The starting design is an 84-residue helical minibinder directed at a GHMP kinase N-terminal domain-containing protein from Hyphomicrobiales.

Target sequence: MPTQHSTSSIEPAGGIASSTTRELIEATADEIWRPQMYHQAFGGTDAAEIIAEDGPQPGNNCGHGDALCCGTFGELLQGQLPARSLSWDPHFLVTMPIALFARAHFIPIAGTRSVTVYPSHKVKAKRLAENLVIAFGVSGGILHLQSELPEGKGLASSSADLVATARSIACCFKRRVRTSLIEKLMAEIEPSDGVMYPGVVAYQQRACSLLSFLGQMPPLAIVGIDEGGTLETVDYDQRRGEISASHRAEYQELLDRARRAIPLGDTATIGRIATASALLHQERTPKEHLNSMLKASEATNALGVIVAHSGTMIGILLDRMAADFPRKLRSVLAHVSPFDNSPKIYLTMTGSR

Starting binder sequence: MTKAERQVFEYAKALQLQVKLTNDEQDKLDDMEIEAYESVEENDDPDDEENQKLINDLFDTALSLLKKHGASTDKLEKLKKEYF

Predicted starting complex, target first:
């Protein structure tokens, strides 16, 4: 039986993949985000009913604020480095920014420092928003969050909400908010994933500190599966705390390679780094399908595998700029289908947010 | 972000491929790159004085580091002249 991809001779001209690739991405994109959930968070109340009539405003033209923050597909790399001093936290990660976003929309209400968040369970974003409006000496208001990032899967949904929130408030009041201020505010609430920084960073997630700026991720696609469930944070931390000096040296070497491979756009080396990190992580926190995904990656000559080190996701990396990308994408999907019937395709950020 | 600005950021990041920076040198360069990236992303006016200052400071720091480590400055000096 002839396959439809056997007749496709049209390759992308230096950009995003062919129409076939777009169709595959669009066919699976729907499951992450729902506009109807946003309306239900309002409890059926029209936004106009929540916004007070015109009254005194801080500043002369306070409009709404609107901002985005991307998530990350797990981490390119996560582990522990050789200690630089007795007090230096060795825990680090390297981000894998993806083109899925948390969106924050902020509506100022004069006469209050309080922030009402929708959906109401986003209490961390409420707390960050209230701390930020106090720091800026501006009014509170209503915060709406809409996210394409599923919660609890290792895609940095919580951190992306917080960053988008900070940016939306800064936008609303025409204030400059430096990434270091966002980082400081987030550190008062939870460890973060480094998503507040542009591009690819090495980040000390427990110390909440930038380690290195690596540049921009080349255009990749990630064919991801979700094993479901959640990892216990305490168990994960205990196992990571037992990393040998030999393994810490390996993590340092992988970081050094990433600092060269990312700026060079060396996608093959990036794939090997991700795979090495997944294998080192597997020794302490096994993922059920890692071996199956490795075999699929090898059989399709993909770049390698990537994991959410503290989450449930596993992915196969593909170079979106490769001439054979559409064929490899179809082949990867076919190799994954025997053990996962709902893979999703994620795209890396290729520059601006 | 303009093509010229993108080239500046690409060359500045590539510095670490040419020389081995100390941790303090790398941290300074990273902070300057991030600040310039953020400013350029927030304000797309190519003539903005703050953006031009941040980009000029990034050039000067990168050139100083190349000189300190005995690496050629020719490509980066040419790019700076073309940019301004």
């Amino acid at each position: 039986m002839p396959t439809q991809h056997s007749t496709s001779s049209i390759e992308p001209a230096g950009g995003i993949a062919s129409s076939t690739t777009r169709e595959l991405i669009e066919a699976t994109a729907d499951e992450i985000w729902r506009p109807q959930m946003y309306h239900q968070a309002f409890g059926g109340t029209d936004a106009a009913e929540i916004i007070a009539e015109d009254g005194p405003q801080p500043g002369n033209n306070c409009g709404h604020g609107d901002a985005l923050c991307c998530g990350t597909f797990g981490e390119l790399l996560q582990g522990q480095l050789p200690a630089r001093s007795l007090s230096w936290d060795p825990h680090f990660l390297v981000t894998m920014p993806i083109a899925l976003f948390a969106r924050a929309h902020f509506i100022p209400i004069a006469g209050t420092r309080s922030v009402t968040v929708y959906p109401s369970h986003k209490v961390k974003a409420k707390r960050l928003a209230e701390n930020l409006v106090i720091a800026f000496g501006v009014s509170g208001g209503i915060l709406h969050l809409q996210s394409e990032l599923p919660e609890g899967k290792g895609l940095a949904s919580s951190s992306a909400d917080l960053v988008a929130t900070a940016r939306s408030i800064a936008c609303c009041f025409k204030r400059r908010v430096r990434t270091s201020l966002i980082e400081k505010l987030m550190a008062e609430i939870e460890p973060s994933d480094g998503v507040m920084y542009p591009g690819v960073v090495a980040y000390q997630q427990r110390a909440c500190s930038l380690l290195s700026f690596l540049g921009q991720m080349p255009p990749l696609a990630i064919v991801g599966i979700d094993e479901g469930g959640t990892l216990e944070t305490v168990d994960y931390d205990q196992r990571r705390g037992e990393i040998s000096a030999s393994h810490r040296a390996e993590y340092q070497e992988l970081l050094d390679r990433a600092r060269r491979a990312i700026p060079l756009g060396d996608t093959a080396t990036i794939g090997r780094i991700a795979t090495a990190s997944a294998l080192l992580h597997q020794e302490r926190t096994p993922k059920e399908h890692l071996n199956s995904m490795l075999k699929a990656s090898e059989a399709t000559n993909a770049l390698g595998v990537i994991v959410a080190h503290s989450g449930t996701m596993i992915g196969i990396l593909l170079d979106r700029m490769a001439a054979d990308f559409p064929r490899k994408l179809r082949s990867v999907l076919a190799h994954v289908s025997p053990f996962d019937n709902s893979p999703k395709i994620y795209l890396t950020m290729t520059g601006s947010r | 972000m303009t093509k010229a600005e993108r080239q500046v950021f690409e060359y500045a990041k590539a510095l670490q491929l040419q020389v081995k920076l100390t941790n303090d040198e790398q941290d300074k360069l990273d902070d300057m790159e991030i600040e310039a990236y953020e400013s350029v992303e927030e304000n797309d006016d190519p003539d903005d004085e703050e953006n031009q200052k941040l980009i000029n400071d990034l050039f000067d720091t990168a050139l100083s580091l190349l000189k300190k480590h005995g690496a050629s400055t020719d490509k980066l000096e040419k790019l700076k002249k073309e940019y301004f």

All structures and binding effects described here come from computation, not measurement.

Two binder helices meet the target around F213, an aromatic residue on a strand. From helix 2, binder D30, E33, I34 and Y37 gather around it, while E35, E38, E41 and E42 reach a largely basic target patch comprising R176, R178, T179 and R353. From helix 1, binder K13 hydrogen-bonds to the backbone of target F213, and binder Q16 and L17 lie along the target helix carrying R259, R260 and L264. Each round is compared with the parent sequence, meaning the best design so far.

## Round 1: D30M/I34M/E38N

These substitutions all fall in helix 2. Binder D30 touches target S212 and hydrogen-bonds to the F213 backbone, binder I34 rests on target Y197, P198 and F213, and binder E38 hydrogen-bonds to target T179. The combination weakens predicted affinity and is dropped.

In a shifted pose, M30 lies along target L210 to F213, M34 trades target P198 for L210, and N38 leans on target R178. Losing two acids and their hydrogen bonds may outweigh the added nonpolar contact, though no single substitution can be blamed.

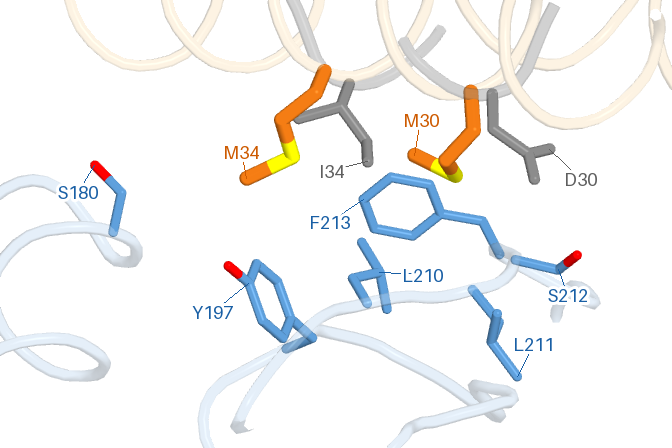
D30M and I34M near target Y197 and L210 to F213, with the old binder laid onto the new pose, old side chains in gray, new ones in orange and target residues in blue. Here and below, any dashes link polar atoms that lie close in one sampled model; the text follows the consensus of the predictions, so the two can differ.

## Round 2: I34F

An aromatic ring replaces binder I34, which sits against target Y197, P198 and F213. Under I34F, predicted binding is worse, so isoleucine stays.

F34 keeps those partners and adds target T179, but the binder moves and its K13 lets go of target F213 and L214. The ring is probably too bulky to fit without disturbing helix 1.

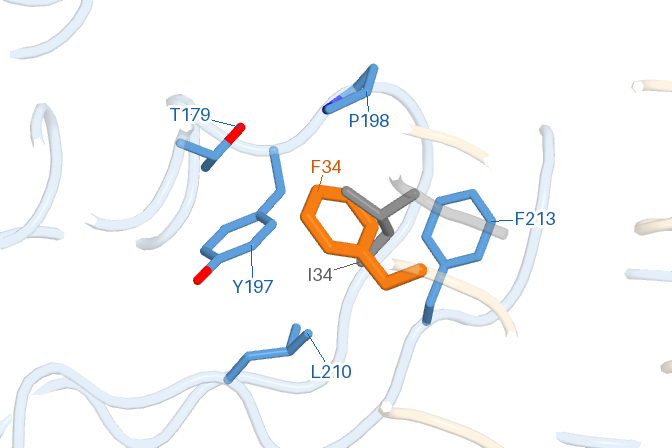
I34F among target T179, Y197, P198, L210 and F213.

## Round 3: D30Y

Tyrosine replaces binder D30, beside target S212 and F213. With D30Y in place, the binder is predicted to fall far short of the parent sequence, which is kept.

The variant has no reliable pose from which to read contacts. A large, rigid ring plausibly lacks room so near the target strand.

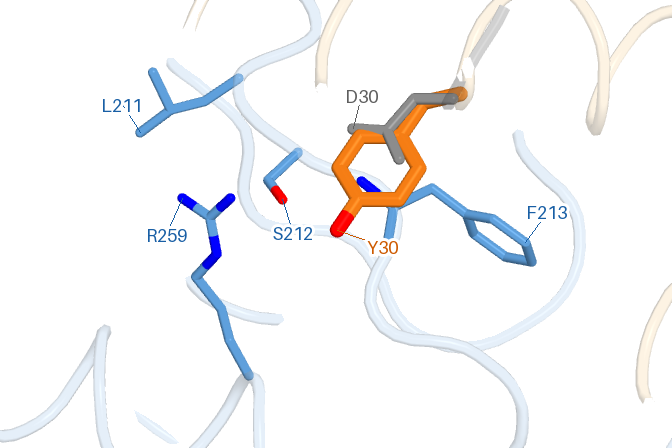
D30Y laid onto the parent's pose, beside target L211, S212, F213 and R259.

## Round 4: N23D

Binder N23, early in helix 2, only grazes target R84. Changing it to aspartate improves predicted affinity, and N23D enters the parent sequence.

D23 itself makes no stable contact, but the binder resettles. Its F9 meets target P198 and F213, and its D30 gives up target F213 for a salt bridge with R259. Longer-range attraction to target R84 may contribute, although the contacts at position 23 do not explain the gain.

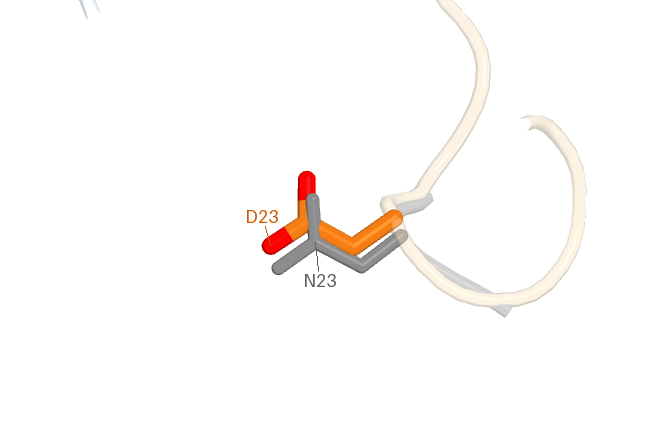
N23D with the old binder laid onto the new pose and no target residue near enough to draw.

## Round 5: E41L

Leucine replaces binder E41, which now lies against target R178, hydrogen-bonds to the side chain and backbone of T179, and bonds through its own backbone to R176. Under E41L, computed binding is far worse, and the substitution is discarded.

No dependable placement emerges. Leucine's side chain has neither charge nor hydrogen-bonding groups, which likely makes it a poor partner for this polar, basic patch.

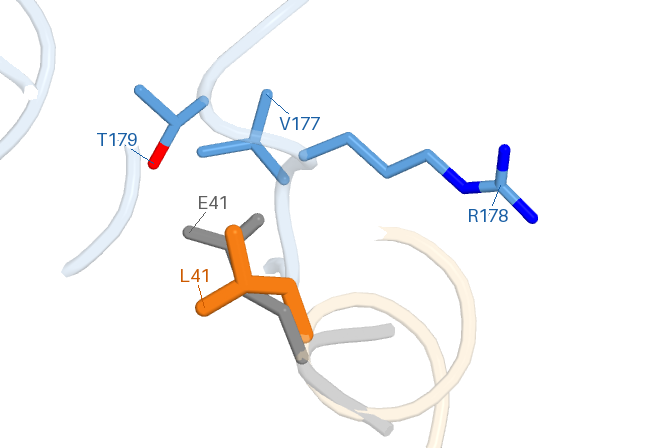
E41L laid onto the parent's pose, next to target V177, R178 and T179.

## Round 6: M1D/K13W/E41Q

Binder M1 brushes target R353, binder K13 touches target L214 and hydrogen-bonds to the F213 backbone, and binder E41 holds the patch around target T179. With M1D/K13W/E41Q in place, the binder is expected to underperform the parent sequence by a wide margin. None is retained.

The binding mode is uncertain. Tryptophan adds bulk where lysine's amine reaches the strand, and glutamine removes a charge near arginines. Either could be costly, but the three effects cannot be separated.

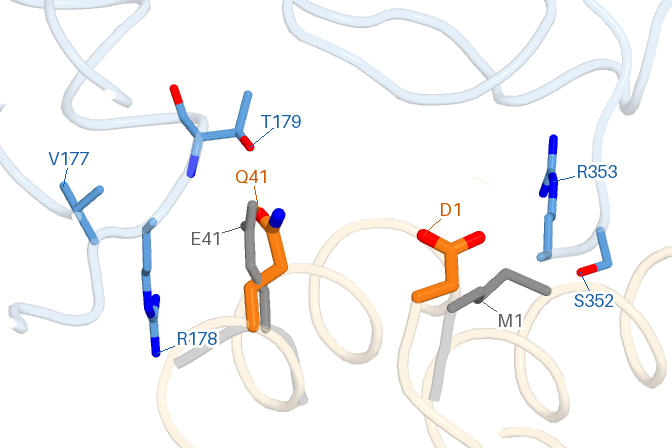
E41Q and M1D laid onto the parent's pose, with target V177 to T179, S352 and R353.

## Round 7: R6Q/K13W/I34L

Binder R6 lies against target R353 and hydrogen-bonds to its backbone, binder K13 engages target F213 and L214, and binder I34 now touches target L210 and F213. Together the substitutions sharply weaken predicted affinity, leaving the parent sequence unchanged.

This variant cannot be placed with confidence either. K13W is the suspect shared with the previous round, but it is not tested alone.

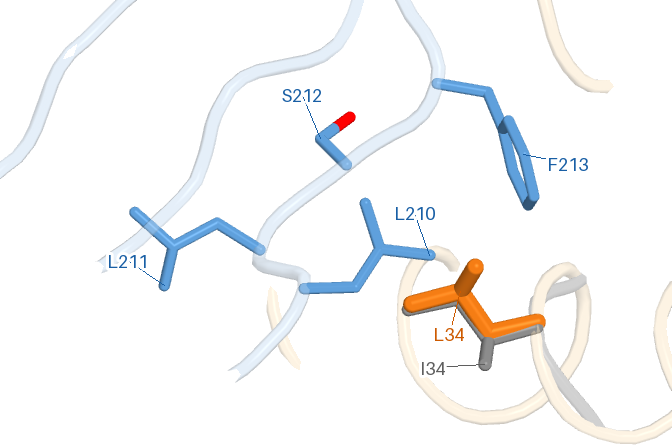
I34L laid onto the parent's pose, against target L210 to F213.

## Round 8: D30T

Threonine replaces binder D30, which hydrogen-bonds to target S212 and pairs with R259. Under D30T, modelled binding is worse, and the change is not kept.

T30 contacts target L210 and L211 and hydrogen-bonds to the L211 backbone. In this pose, those contacts apparently do not make up for the ones aspartate provides.

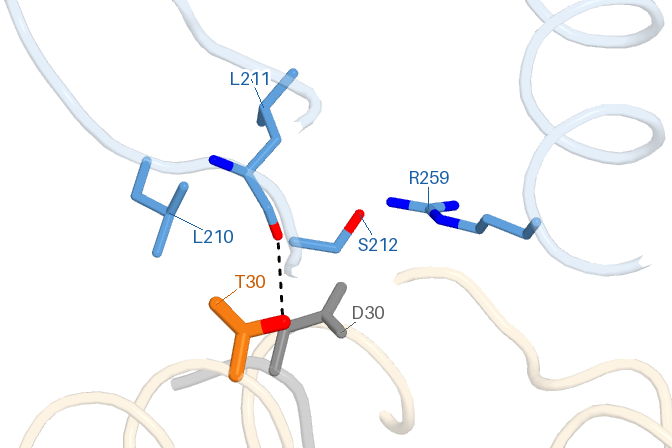
D30T with target L210, L211, S212 and R259.

## Round 9: E41F

Phenylalanine takes the place of binder E41 at target R176, R178 and T179. With E41F in place, the binder is predicted to trail the parent sequence badly, so glutamate stays.

No convincing pose is found. Aliphatic and aromatic replacements fare alike, suggesting that nonpolar surface cannot stand in for the carboxylate here.

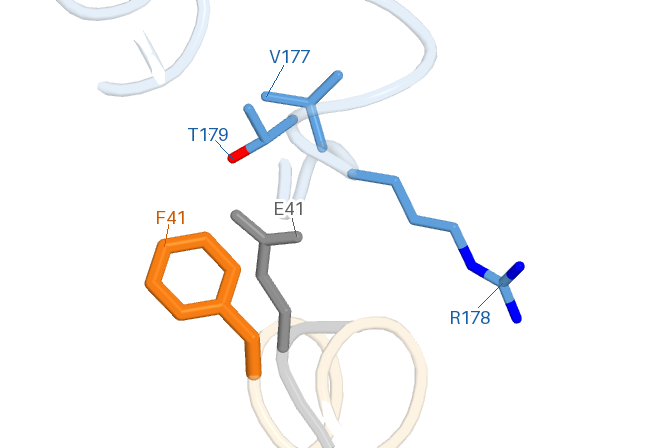
E41F laid onto the parent's pose, near target V177, R178 and T179.

## Round 10: L17V/D30P/E33S

Binder L17 rests on target P263 and L264, binder D30 links target S212 and R259, and binder E33 lies against target F213. The three substitutions improve predicted affinity and give the new parent sequence.

V17 and S33 keep the same partners, while P30 sits on target L211. The pose shifts, bringing binder E5, V8 and F9 onto target P198, F213 and G199, respectively. More compact side chains may let helix 1 settle closer, enough to offset proline's usual cost in a helix, but the credit belongs to the group.

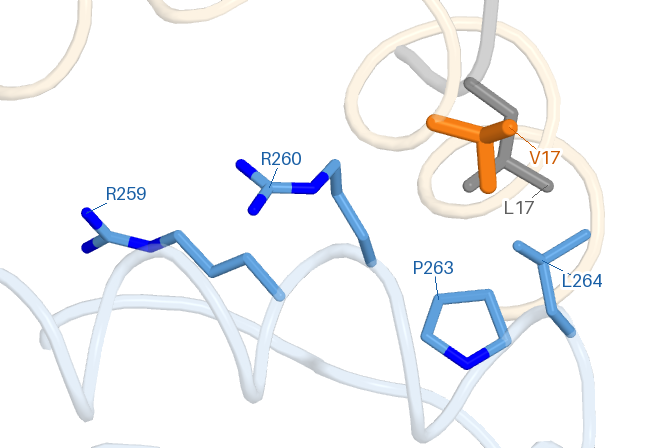
L17V beside target R259, R260, P263 and L264.

## Round 11: E5N/F9W/K20T

Binder E5 touches target P198, binder F9 nestles among target P198, G199, G215 and Q216, and the binder's loop residue K20 forms a salt bridge with target D256. Under E5N/F9W/K20T, predicted binding is far worse, and all three are set aside.

N5 has no lasting contact, W9 exchanges target G199 for F213, and T20 only skims target R260. The lost salt bridge, lost packing and larger ring could each contribute.

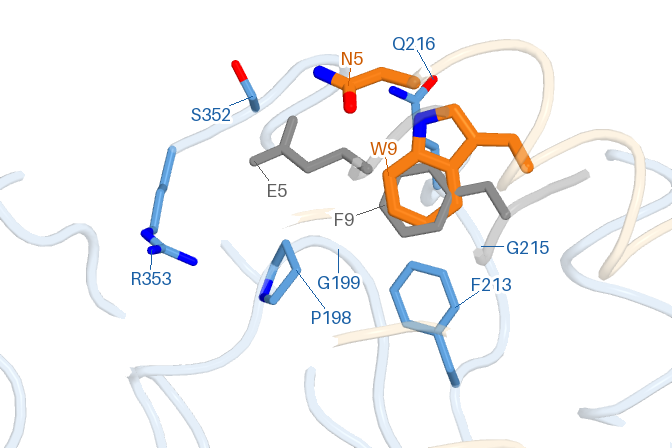
F9W and E5N with target P198, G199, F213, G215, Q216, S352 and R353.

## Round 12: E42Y

Tyrosine replaces binder E42, a helix 2 residue now salt-bridged to target R178. With E42Y in place, the binder is computed to underperform the parent sequence, which stands.

Y42 leans on target R176 instead, and as the pose moves, binder E38 also loses its packing against target R178. The charge pair probably helps position this end of the helix.

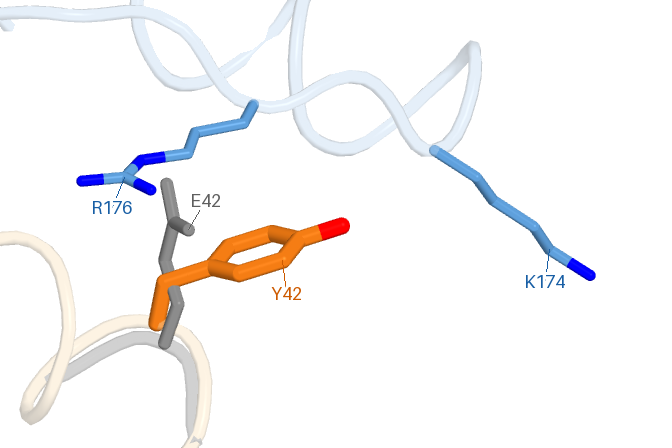
E42Y near target K174 and R176, with the old binder laid onto the new pose.

## Round 13: Q16V/S33M/V40L

Binder Q16 hydrogen-bonds to the backbone of target F213 and touches R259, binder S33 meets target F213, and binder V40 has no consistent partner. This set greatly weakens predicted affinity and is not carried forward.

No trustworthy pose results. Valine cannot reproduce glutamine's side-chain hydrogen bond, which is one plausible cause, though the other substitutions may share responsibility.

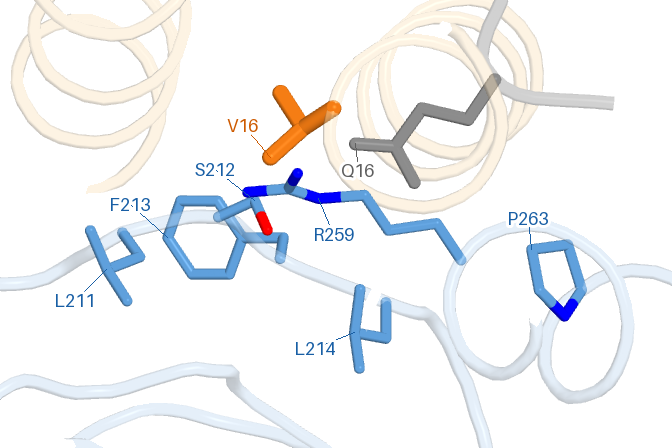
Q16V laid onto the parent's pose, with target L211 to L214, R259 and P263.

## Round 14: S33E

Binder S33, against target F213, returns to glutamate. Under S33E, predicted binding is better, and the variant becomes the parent sequence.

E33 touches the same residue, so the contacts do not account for the gain. Glutamate may cover more of the ring or support the helix better than serine. The result suggests that the benefit in round 10 comes from L17V, D30P or both.

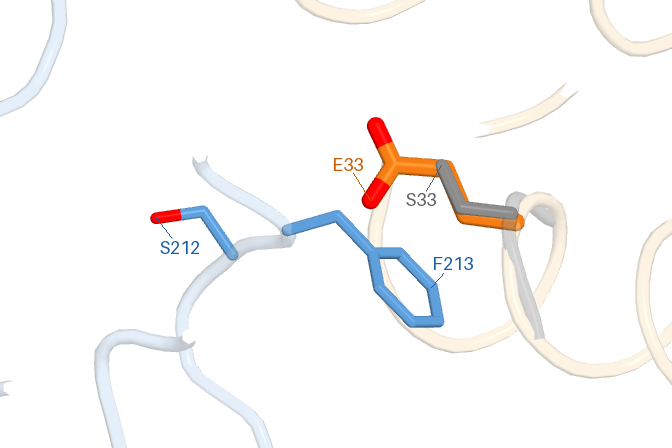
S33E beside target S212 and F213.

## Round 15: F9L

Leucine replaces binder F9 in its seat among target P198, G199, G215 and Q216. The substitution weakens predicted affinity, so phenylalanine is retained.

L9 touches target F213 and Q216 in a shifted pose, while binder E5 loses target P198 and S352, and binder V8 loses target F213. A flat ring of moderate size likely suits this proline and glycine surface better than a branched chain.

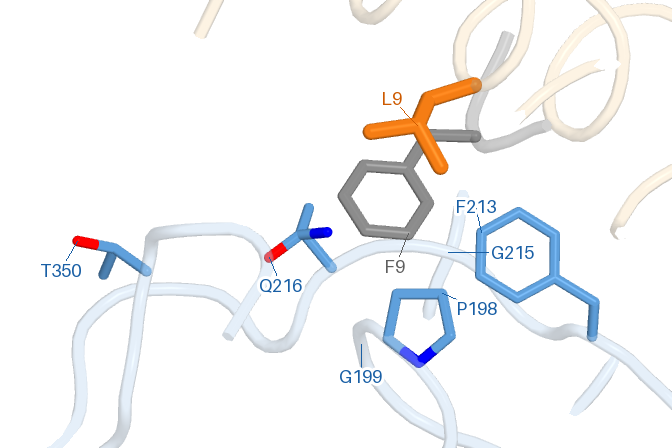
F9L among target P198, G199, F213, G215, Q216 and T350.

## The resulting design

The best design of the series is that of round 14. It differs from the start by L17V/N23D/D30P, is predicted to bind far better, and has a confidently modelled interface.

Final binder sequence: MTKAERQVFEYAKALQVQVKLTDDEQDKLPDMEIEAYESVEENDDPDDEENQKLINDLFDTALSLLKKHGASTDKLEKLKKEYF

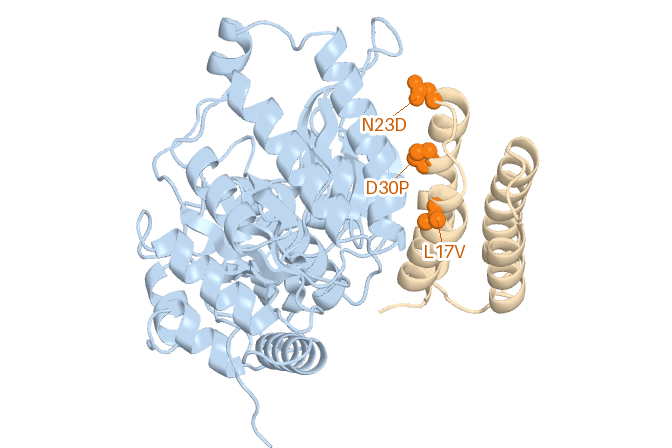
The whole final complex, with the target in pale blue, the binder in pale orange and side chains that differ from the start as orange spheres.

At the center of the site, the predictions favor closely sized packing. Binder F9 sits at target P198, G199 and G215, binder V8 and E33 cover target F213, and binder I34 and Y37 span target L210, Y197 and P198. Compact V17 and P30, assessed only together, fit against target P263 and L264 and against L210 and L211, respectively. Binder K13 and Q16 are worth preserving near target P263 and the F213 backbone, although that evidence comes from combined substitutions.

Around the edge, the predictions favor complementary charge: binder D23 and D27 at target R84, binder K20 at target D256, and binder E38, E41 and E42 along target R176 to S180. E41 shows only a backbone hydrogen bond in the final pose, yet every variant replacing it in an earlier parent is predicted to bind far worse.

The predictions disfavor large rings at binder positions 30 and 34, leucine at 9, serine at 33, and nonpolar or aromatic replacements for the glutamates at 41 and 42. Tryptophan at 9 or 13 also warrants caution, though neither is tested alone.